# Antibody edits against a MIP18 family-like domain

A glutamine stands among leucines near the C-terminus of the target, a bacterial MIP18 family-like domain-containing protein. In the starting antibody Fv, the heavy chain gathers around this polar side chain while the light chain lies against the nearby leucines.

Target sequence: MEEKLMRALHEVLDPEYPVNVVDLGLVRGVAYDKGKARVRLTFTSLGCPCTEIIKEDIRNRLLQVEGVQEVEIEEVFEPWSAEDISPKGRLILLQLGVT

Starting design: VH: QVQLPESGPRLVKPSETLSLTCSVSGESIGSELNLLTWIRQHPGKGLEWIGNINASGKTLYSPSLKTRLTISIDTSKNQFYLRLNSATAADTAVYYCARSAIILSPSGSDLELKMVWGQGTTVTVSS VL: DIVMTQSPLSLPVTPGEPASISCRSSQSLSESGGLYVLDWYLQKPGQSPQLLIYLASTRASGVPDRFSGSGSGTYFTLKISRVEAEDVGVYYCMQMTSSGVTFGQGTKVEIK

In silico complex, binder last:
Amino acid sequence: MEEKLMRALHEVLDPEYPVNVVDLGLVRGVAYDKGKARVRLTFTSLGCPCTEIIKEDIRNRLLQVEGVQEVEIEEVFEPWSAEDISPKGRLILLQLGVT
Amino acid sequence: QVQLPESGPRLVKPSETLSLTCSVSGESIGSELNLLTWIRQHPGKGLEWIGNINASGKTLYSPSLKTRLTISIDTSKNQFYLRLNSATAADTAVYYCARSAIILSPSGSDLELKMVWGQGTTVTVSS
Amino acid sequence: DIVMTQSPLSLPVTPGEPASISCRSSQSLSESGGLYVLDWYLQKPGQSPQLLIYLASTRASGVPDRFSGSGSGTYFTLKISRVEAEDVGVYYCMQMTSSGVTFGQGTKVEIK
């Protein structure tokens, strides 16, 4: 189930950059228990204007996963840095000219 | 098959502008996930990056050339360009263009980088 | 500017033997604003460069699996597990960050 949740999160794009939330290093954990999906999410300073848009997009996408009736998003107090961006995310952002 | 012929004058006089065109065939350069690059190679030396441009027109230039350098793109012609003002003998080199394109799987979880270089064109700056 | 230093600059090899080329950056690539990529190119005699490895360790399409890349931070390595005659040429590492692109000075691989 957790693999299904992570796969679904790769389809959730940042509203400002065409890079998914997993490759941006925003997802810090996923869990599933009896129809409830939990996502641990951190912030980025890359200029994303809408944390609430990202949360809503995550919720909407995970509710489409079979067996998910509820989604809980926990904002975690873990610092984010560019080193959290996956190699794929780095390549995409560099070609787009993001600093 | 994607090809990137470089074209332009092969002899440039000192103080004149070195001007090259890269014509891309086989695939469009208008996708936002394309990066278009100019590189040169001085006689008997290694590779030197000149600058790049993406499909949206954002540029990044080598600091040593920046004050003389303009790179531009015309997606309707599938071409991108190099202009290097105030040429000197130190600009004599083989000039390459290159295109990298990011290909994403439908899910977005996998990535492939396609990279193609032109055959290169020799530009001599001499009186 | 980030300087990429390759070692060795000249590498005579015997076919069938392994080869290793290193590339060191003058500063950690992860500290250059955090976004970086590291590639390896081969320029065979009389040809344009061709991509071998991108993202430090991913082989480009059509590149034989005898080529492998590794490393992070300031130190990166290209390995050829069994050198073949067609592998001769000049190998370059290349870094890209938001500040720009630099190549190593090249490693000439030739049959001894």

Every structure and every effect on binding here is computed, not measured. Antibody residues carry H: for the heavy chain or L: for the light chain, and target residues, such as that glutamine, Gln95, have no prefix. Numbering is sequential along each chain. Each step edits the working design, the best so far, and is compared with it.

## CDR-H1 and CDR-H2 beside Leu96

Step 1 pairs H:E32R with H:K58I, and predicted binding is sharply reduced. H:Glu32 originally rests against Leu96, while H:Lys58 only grazes Leu96 and Gly97. The edits reverse one charge and remove another, but the variant cannot be placed reliably, so its contacts are unknown. The pair is dropped.

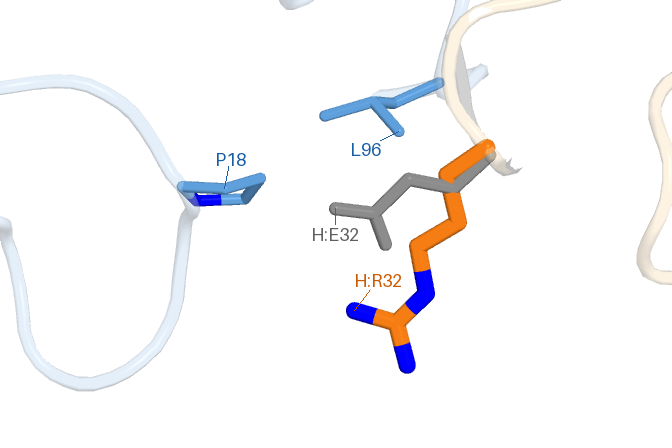
H:E32R laid onto the earlier pose, with the old side chain gray, the new one orange, and target residues Pro18 and Leu96 blue. Each close-up shows one of several predicted models, with close polar atoms joined by dashes; only those that persist from model to model count as bonds in the text.

In step 2, H:L60N likely loses to the working design on predicted binding, by a wide margin. H:Leu60 has no stable contact with the target, and the more polar asparagine variant has no dependable pose. The contacts do not explain this loss.

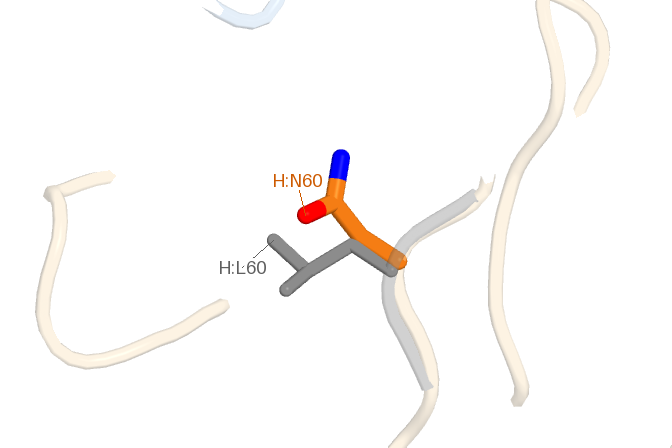
H:L60N laid onto the earlier pose, with no target residue near enough to draw.

Step 3 tries H:E32R alone, and the call is that computed binding is far down. Replacing the glutamate beside Leu96 with a longer, positive side chain leaves the placement uncertain. In the starting design, this edit is enough to do the damage without H:K58I.

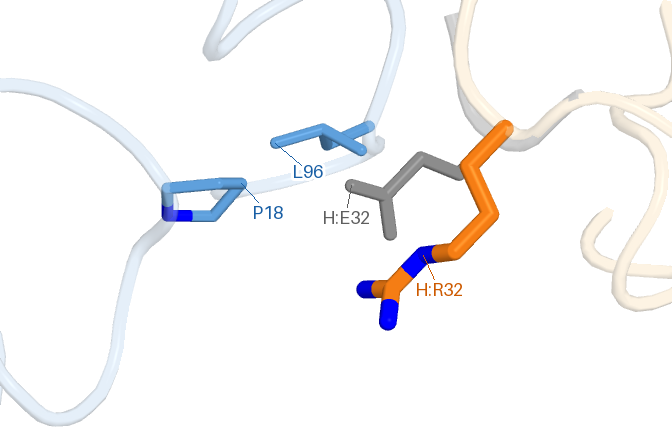
H:E32R on the earlier pose, with target Pro18 and Leu96.

## The helix face from Lys88 to Gln95

Step 4 combines H:I102A and L:L55V, and predicted affinity is much lower. Beforehand, H:Ile102 lies against Leu91, Ile92 and Gln95, and L:Leu55 covers Pro87 and Leu91. Both replacements are shorter and plausibly leave this greasy surface less well covered. No reliable pose emerges, and the two effects cannot be separated.

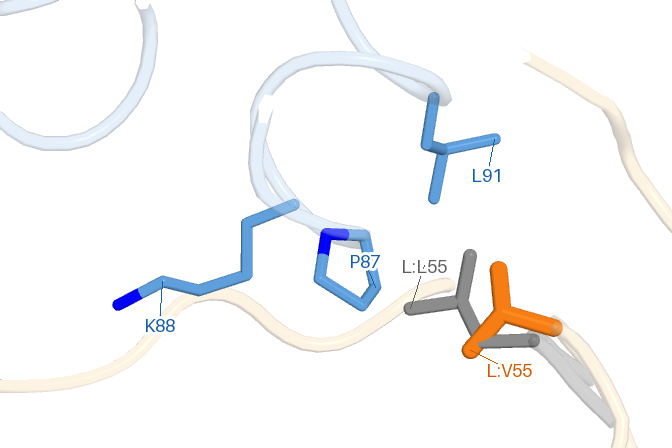
L:L55V on the earlier pose, with target Pro87, Lys88 and Leu91.

In step 5, it would seem that H:S31N, H:L35N and H:S107D leave modelled affinity far lower. H:Ser31 has no settled partner, H:Leu35 leans on Gln95, and H:Ser107 brushes His10 and Glu11. Making the leucine polar may cost useful packing, but with simultaneous edits and an uncertain pose, that is only a guess.

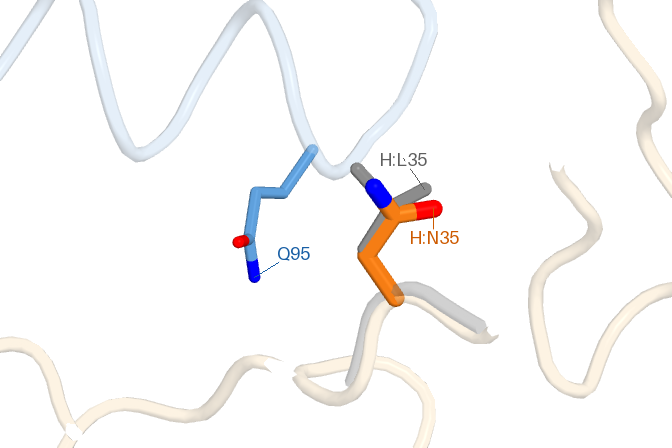
H:L35N on the earlier pose, with target Gln95.

Step 6 makes H:L111F, and predicted binding roughly parallels the working design. H:Leu111 touches Lys88, Leu91 and Ile92, whereas the stiffer phenylalanine keeps only Lys88. Nearby, the backbone of H:Gly108 gains a hydrogen bond to Lys88, which may offset the lost packing. The edit is not kept.

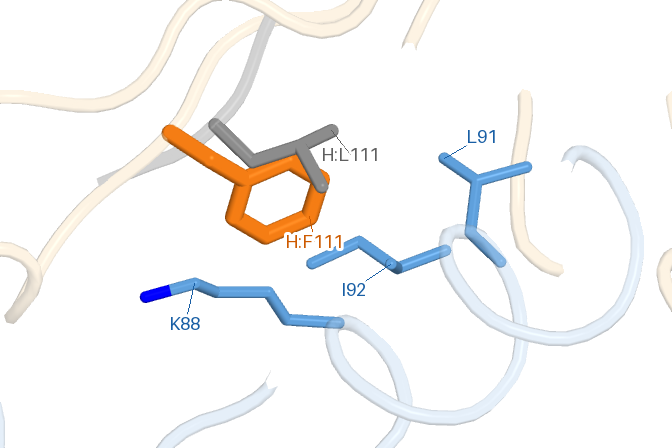
H:L111F with target Lys88, Leu91 and Ile92.

After H:S100A and H:S107R in step 7, computed binding is greatly reduced. Alanine lacks the hydroxyl with which H:Ser100 hydrogen-bonds to Gln95, and arginine adds bulk and positive charge where H:Ser107 skims His10 and Glu11. Either could be responsible, and the variant has no trustworthy pose to consult.

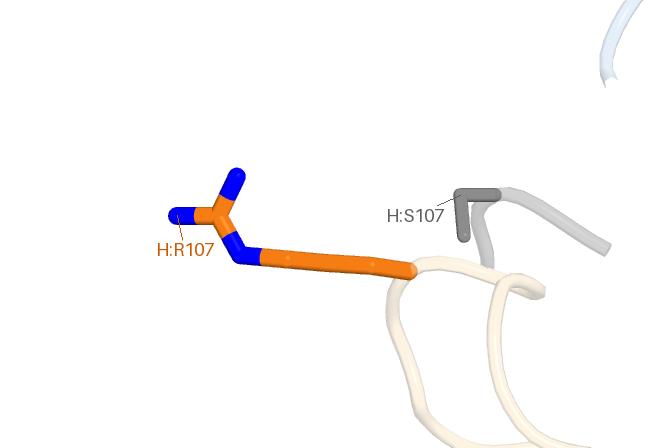
H:S107R on the earlier pose, with no target residue close enough to show.

## The heavy-chain loops and the target's N-terminal region

In step 8, the set H:E32R, H:K58I and H:S107D likely ties with the working design on predicted binding. H:Arg32 contacts Pro18 where glutamate met Leu96, and H:Ile58, like the lysine, only grazes Leu96 and Gly97. H:Asp107 settles against Glu11, which serine merely brushed. The aspartate is the only difference from step 1, so it appears to offset that pair's large loss. The starting design stays in place.

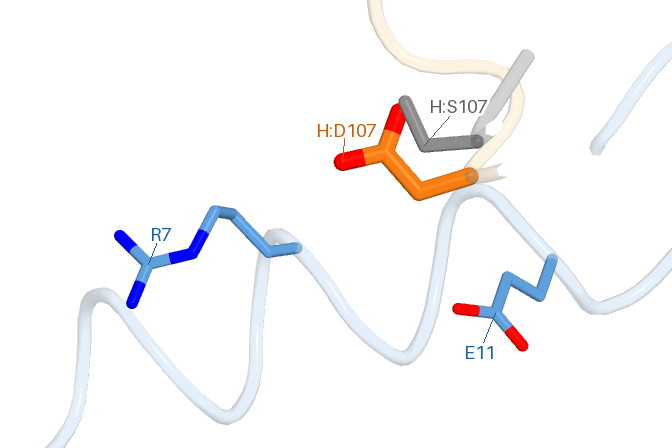
H:S107D with target Arg7 and Glu11.

For step 9, H:G108N with H:L111F, the call is that predicted binding is up. H:Gly108 hardly reaches Asn20 and Asp23. Asparagine packs against His10 and hydrogen-bonds to Asn20 and Lys88, and its backbone takes over the bond to Lys88 from H:Ser109. H:Phe111 keeps Lys88 and Leu91 but gives up Ile92. Since H:L111F alone ties, the gain points to the new amide, at least with phenylalanine present. Both edits enter the working design.

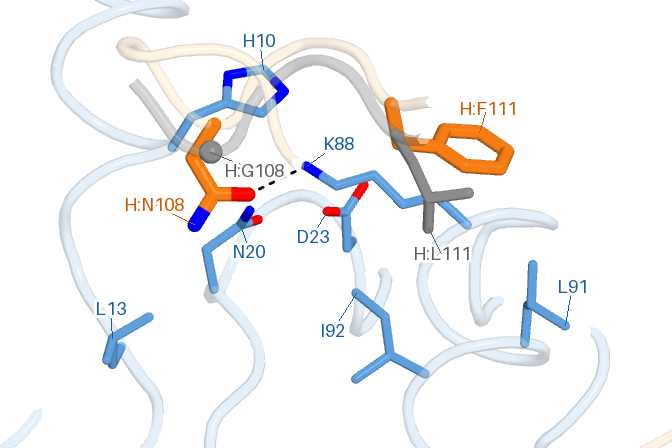
H:G108N and H:L111F with target His10, Leu13, Asn20, Asp23, Lys88, Leu91 and Ile92.

Step 10 adds H:S107D by itself, and modelled affinity is higher. Serine only skirts Arg7, His10 and Glu11, while aspartate forms a salt bridge with Arg7. H:Asn108 loses its hydrogen bond to Asn20, but the charge pairing apparently outweighs that. The edit is carried forward.

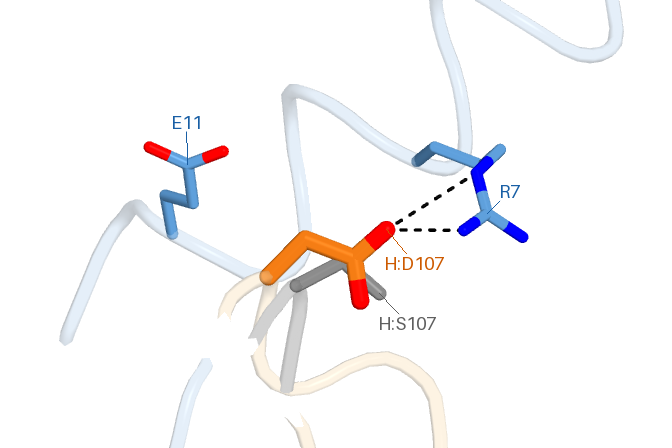
H:S107D with target Arg7 and Glu11.

In step 11, H:D107N, H:N108S and H:S109A seem to leave predicted affinity much lower. Neutral H:Asn107 loses the salt bridge to Arg7, and the shorter H:Ser108 loses the asparagine's hold on His10 and Lys88. Neither finds a lasting partner. H:Ala109 still touches His10 and gains a backbone hydrogen bond to Lys88, so the first two edits are the likelier causes. None is kept.

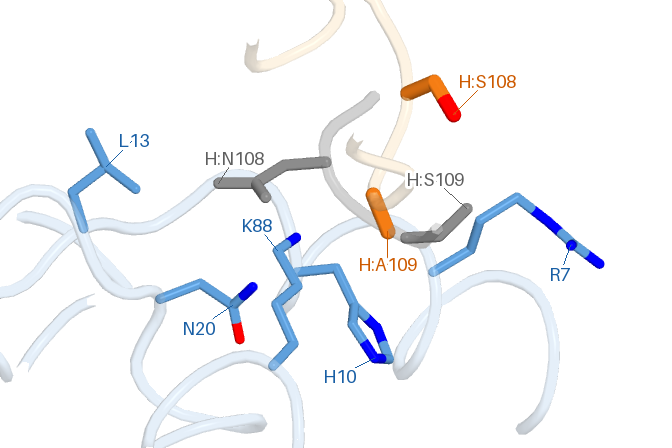
H:N108S and H:S109A with target Arg7, His10, Leu13, Asn20 and Lys88.

## The Pro18 loop and the C-terminal tail

After step 12, which brings H:E32R, H:L60N and L:L35V, computed binding is improved, and the pose shifts. Where glutamate touched Leu96, H:Arg32 hydrogen-bonds to the backbone of Asp14, Pro15 and Glu16 and lies along Glu16, Tyr17 and Pro18. Its guanidinium group is a natural donor for exposed loop carbonyls. H:Asn60 bonds to the backbone of Gly97, where leucine had no steady contact. L:Val35 exchanges the leucine's contact with Leu93 for Pro87, Arg90 and Leu91, keeping Leu94.

The neighbours loosen their hold on Gln95: H:Leu33 turns to Pro18, H:Leu35 moves to Leu96 and Gly97, and H:Asn54 loses its bond to the Gln95 backbone. Each heavy-chain edit fared very badly alone in the starting design, so their effect seems to depend on the surrounding sequence and pose. All three edits are kept, with no separate credit to any.

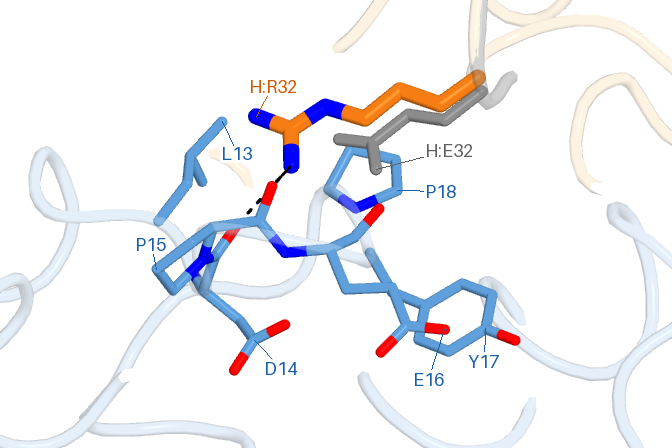
H:E32R with target Leu13 through Pro18, the old binder laid onto the new pose.

In step 13, H:L35W likely loses heavily on predicted binding. Leucine fits against Leu96 and Gly97, while tryptophan reaches Tyr17, Leu96 and Val98. Other contacts appear, including a bond from H:Asn52 to the Leu96 backbone, but H:Asn54 loses its own bond there, and H:Arg32 gives up its Glu16 hydrogen bond and Pro18 packing. The large ring probably displaces its neighbours, and leucine stays.

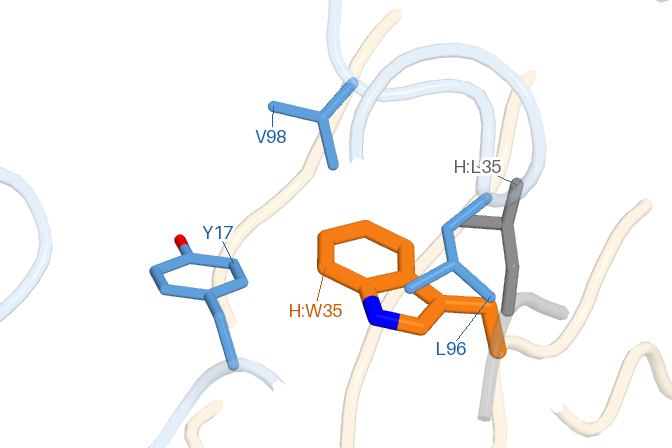
H:L35W with target Tyr17, Leu96 and Val98, the old binder laid onto the new pose.

## Around Leu13 and Leu96

The call for step 14, with H:N54R, H:S56Y and H:L104Y, is that modelled binding is down. H:Arg54 trades the asparagine's bond to the Leu96 backbone for packing against Leu96 and Val98. H:Tyr56, like serine, finds no regular partner. H:Tyr104 firms up the leucine's faint contacts with Leu13 and Ile92 and bonds to the Pro18 backbone. Although H:Ser109 gains a bond to Lys88, hydrogen bonds vanish between H:Arg32 and Asp14, H:Asn108 and Asn20, and H:Ser109 and Asp23. The gains seem not to repay these losses, and the set is dropped.

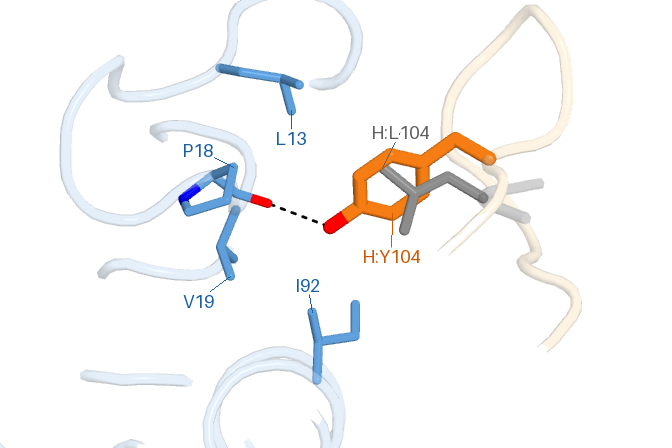
H:L104Y with target Leu13, Pro18, Val19 and Ile92.

Step 15 makes H:N108I, and predicted affinity is far lower. In the working design, H:Asn108 bonds to the His10 backbone, touches Leu13, and bonds through its own backbone to Asn20. Isoleucine instead rests on His10 with a backbone bond to Lys88, and H:Ser109 loses Asp23. A branched, nonpolar side chain apparently cannot support this polar network, so asparagine stays.

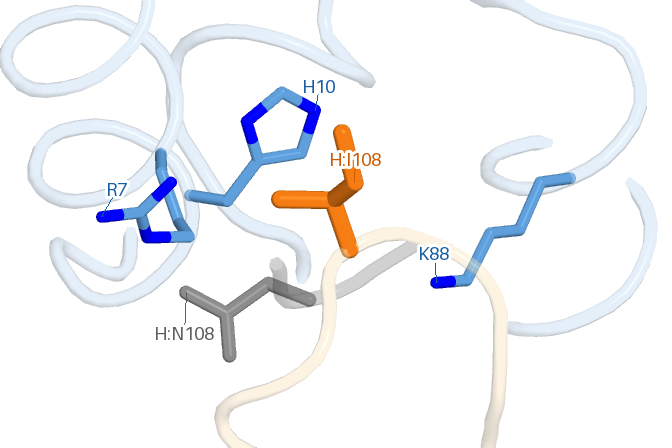
H:N108I with target Arg7, His10 and Lys88, the old binder laid onto the new pose.

In step 16, the variant with H:L35F and L:Y36G greatly underperforms the working design in computed binding. A ring replaces the leucine against Leu96 and Gly97, and flexible glycine replaces a tyrosine that lightly touches Leu91 and Leu94. No reliable pose results. Crowding would agree with step 13, but a loosened CDR-L1 is also possible. Neither edit is kept.

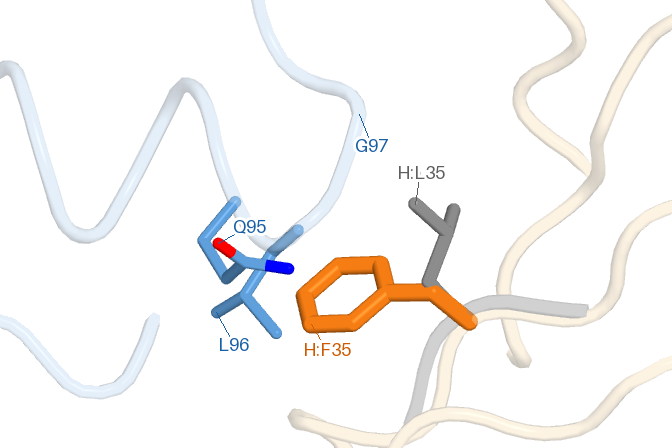
H:L35F on the earlier pose, with target Gln95, Leu96 and Gly97.

## The whole interface

The best design is the one from step 12, predicted to bind far better than the start. It carries H:E32R, H:L60N, H:S107D, H:G108N, H:L111F and L:L35V.

Final design: VH: QVQLPESGPRLVKPSETLSLTCSVSGESIGSRLNLLTWIRQHPGKGLEWIGNINASGKTNYSPSLKTRLTISIDTSKNQFYLRLNSATAADTAVYYCARSAIILSPDNSDFELKMVWGQGTTVTVSS VL: DIVMTQSPLSLPVTPGEPASISCRSSQSLSESGGVYVLDWYLQKPGQSPQLLIYLASTRASGVPDRFSGSGSGTYFTLKISRVEAEDVGVYYCMQMTSSGVTFGQGTKVEIK

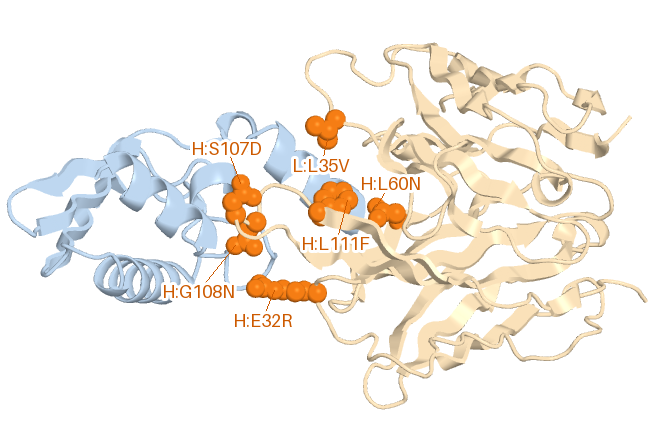
The final complex, with the target pale blue, the binder pale orange, and side chains that differ from the start as orange spheres.

The predictions favor hydrophobic cover on the target's leucine-rich helix, with polar contacts beside it. H:Ile102, H:Phe111, H:Leu113, L:Val35, L:Val37, L:Leu55 and L:Met96 cover the surface from Pro87 to Leu96. The clearest individual preferences are in CDR-H3: a carboxylate at H:107, which pairs with Arg7 when introduced, though that bridge is not evident in the final pose, and an amide at H:108 near His10. Next to them, H:Ser109 bonds to Asp23 and H:Asp110 pairs with Lys88.

In the shifted pose, the predictions also favor hydrogen-bond donors facing exposed target backbone: H:Arg32 at Asp14 to Glu16, H:Asn54 at Leu96, and H:Asn60 at Gly97. H:Arg32 and H:Asn60 succeed only as part of a combination, and H:35 does best as leucine among the residues tried. The changes to avoid are a bulky ring at H:35, loss of the amide at H:108, and trimming H:Ile102 and L:Leu55 together.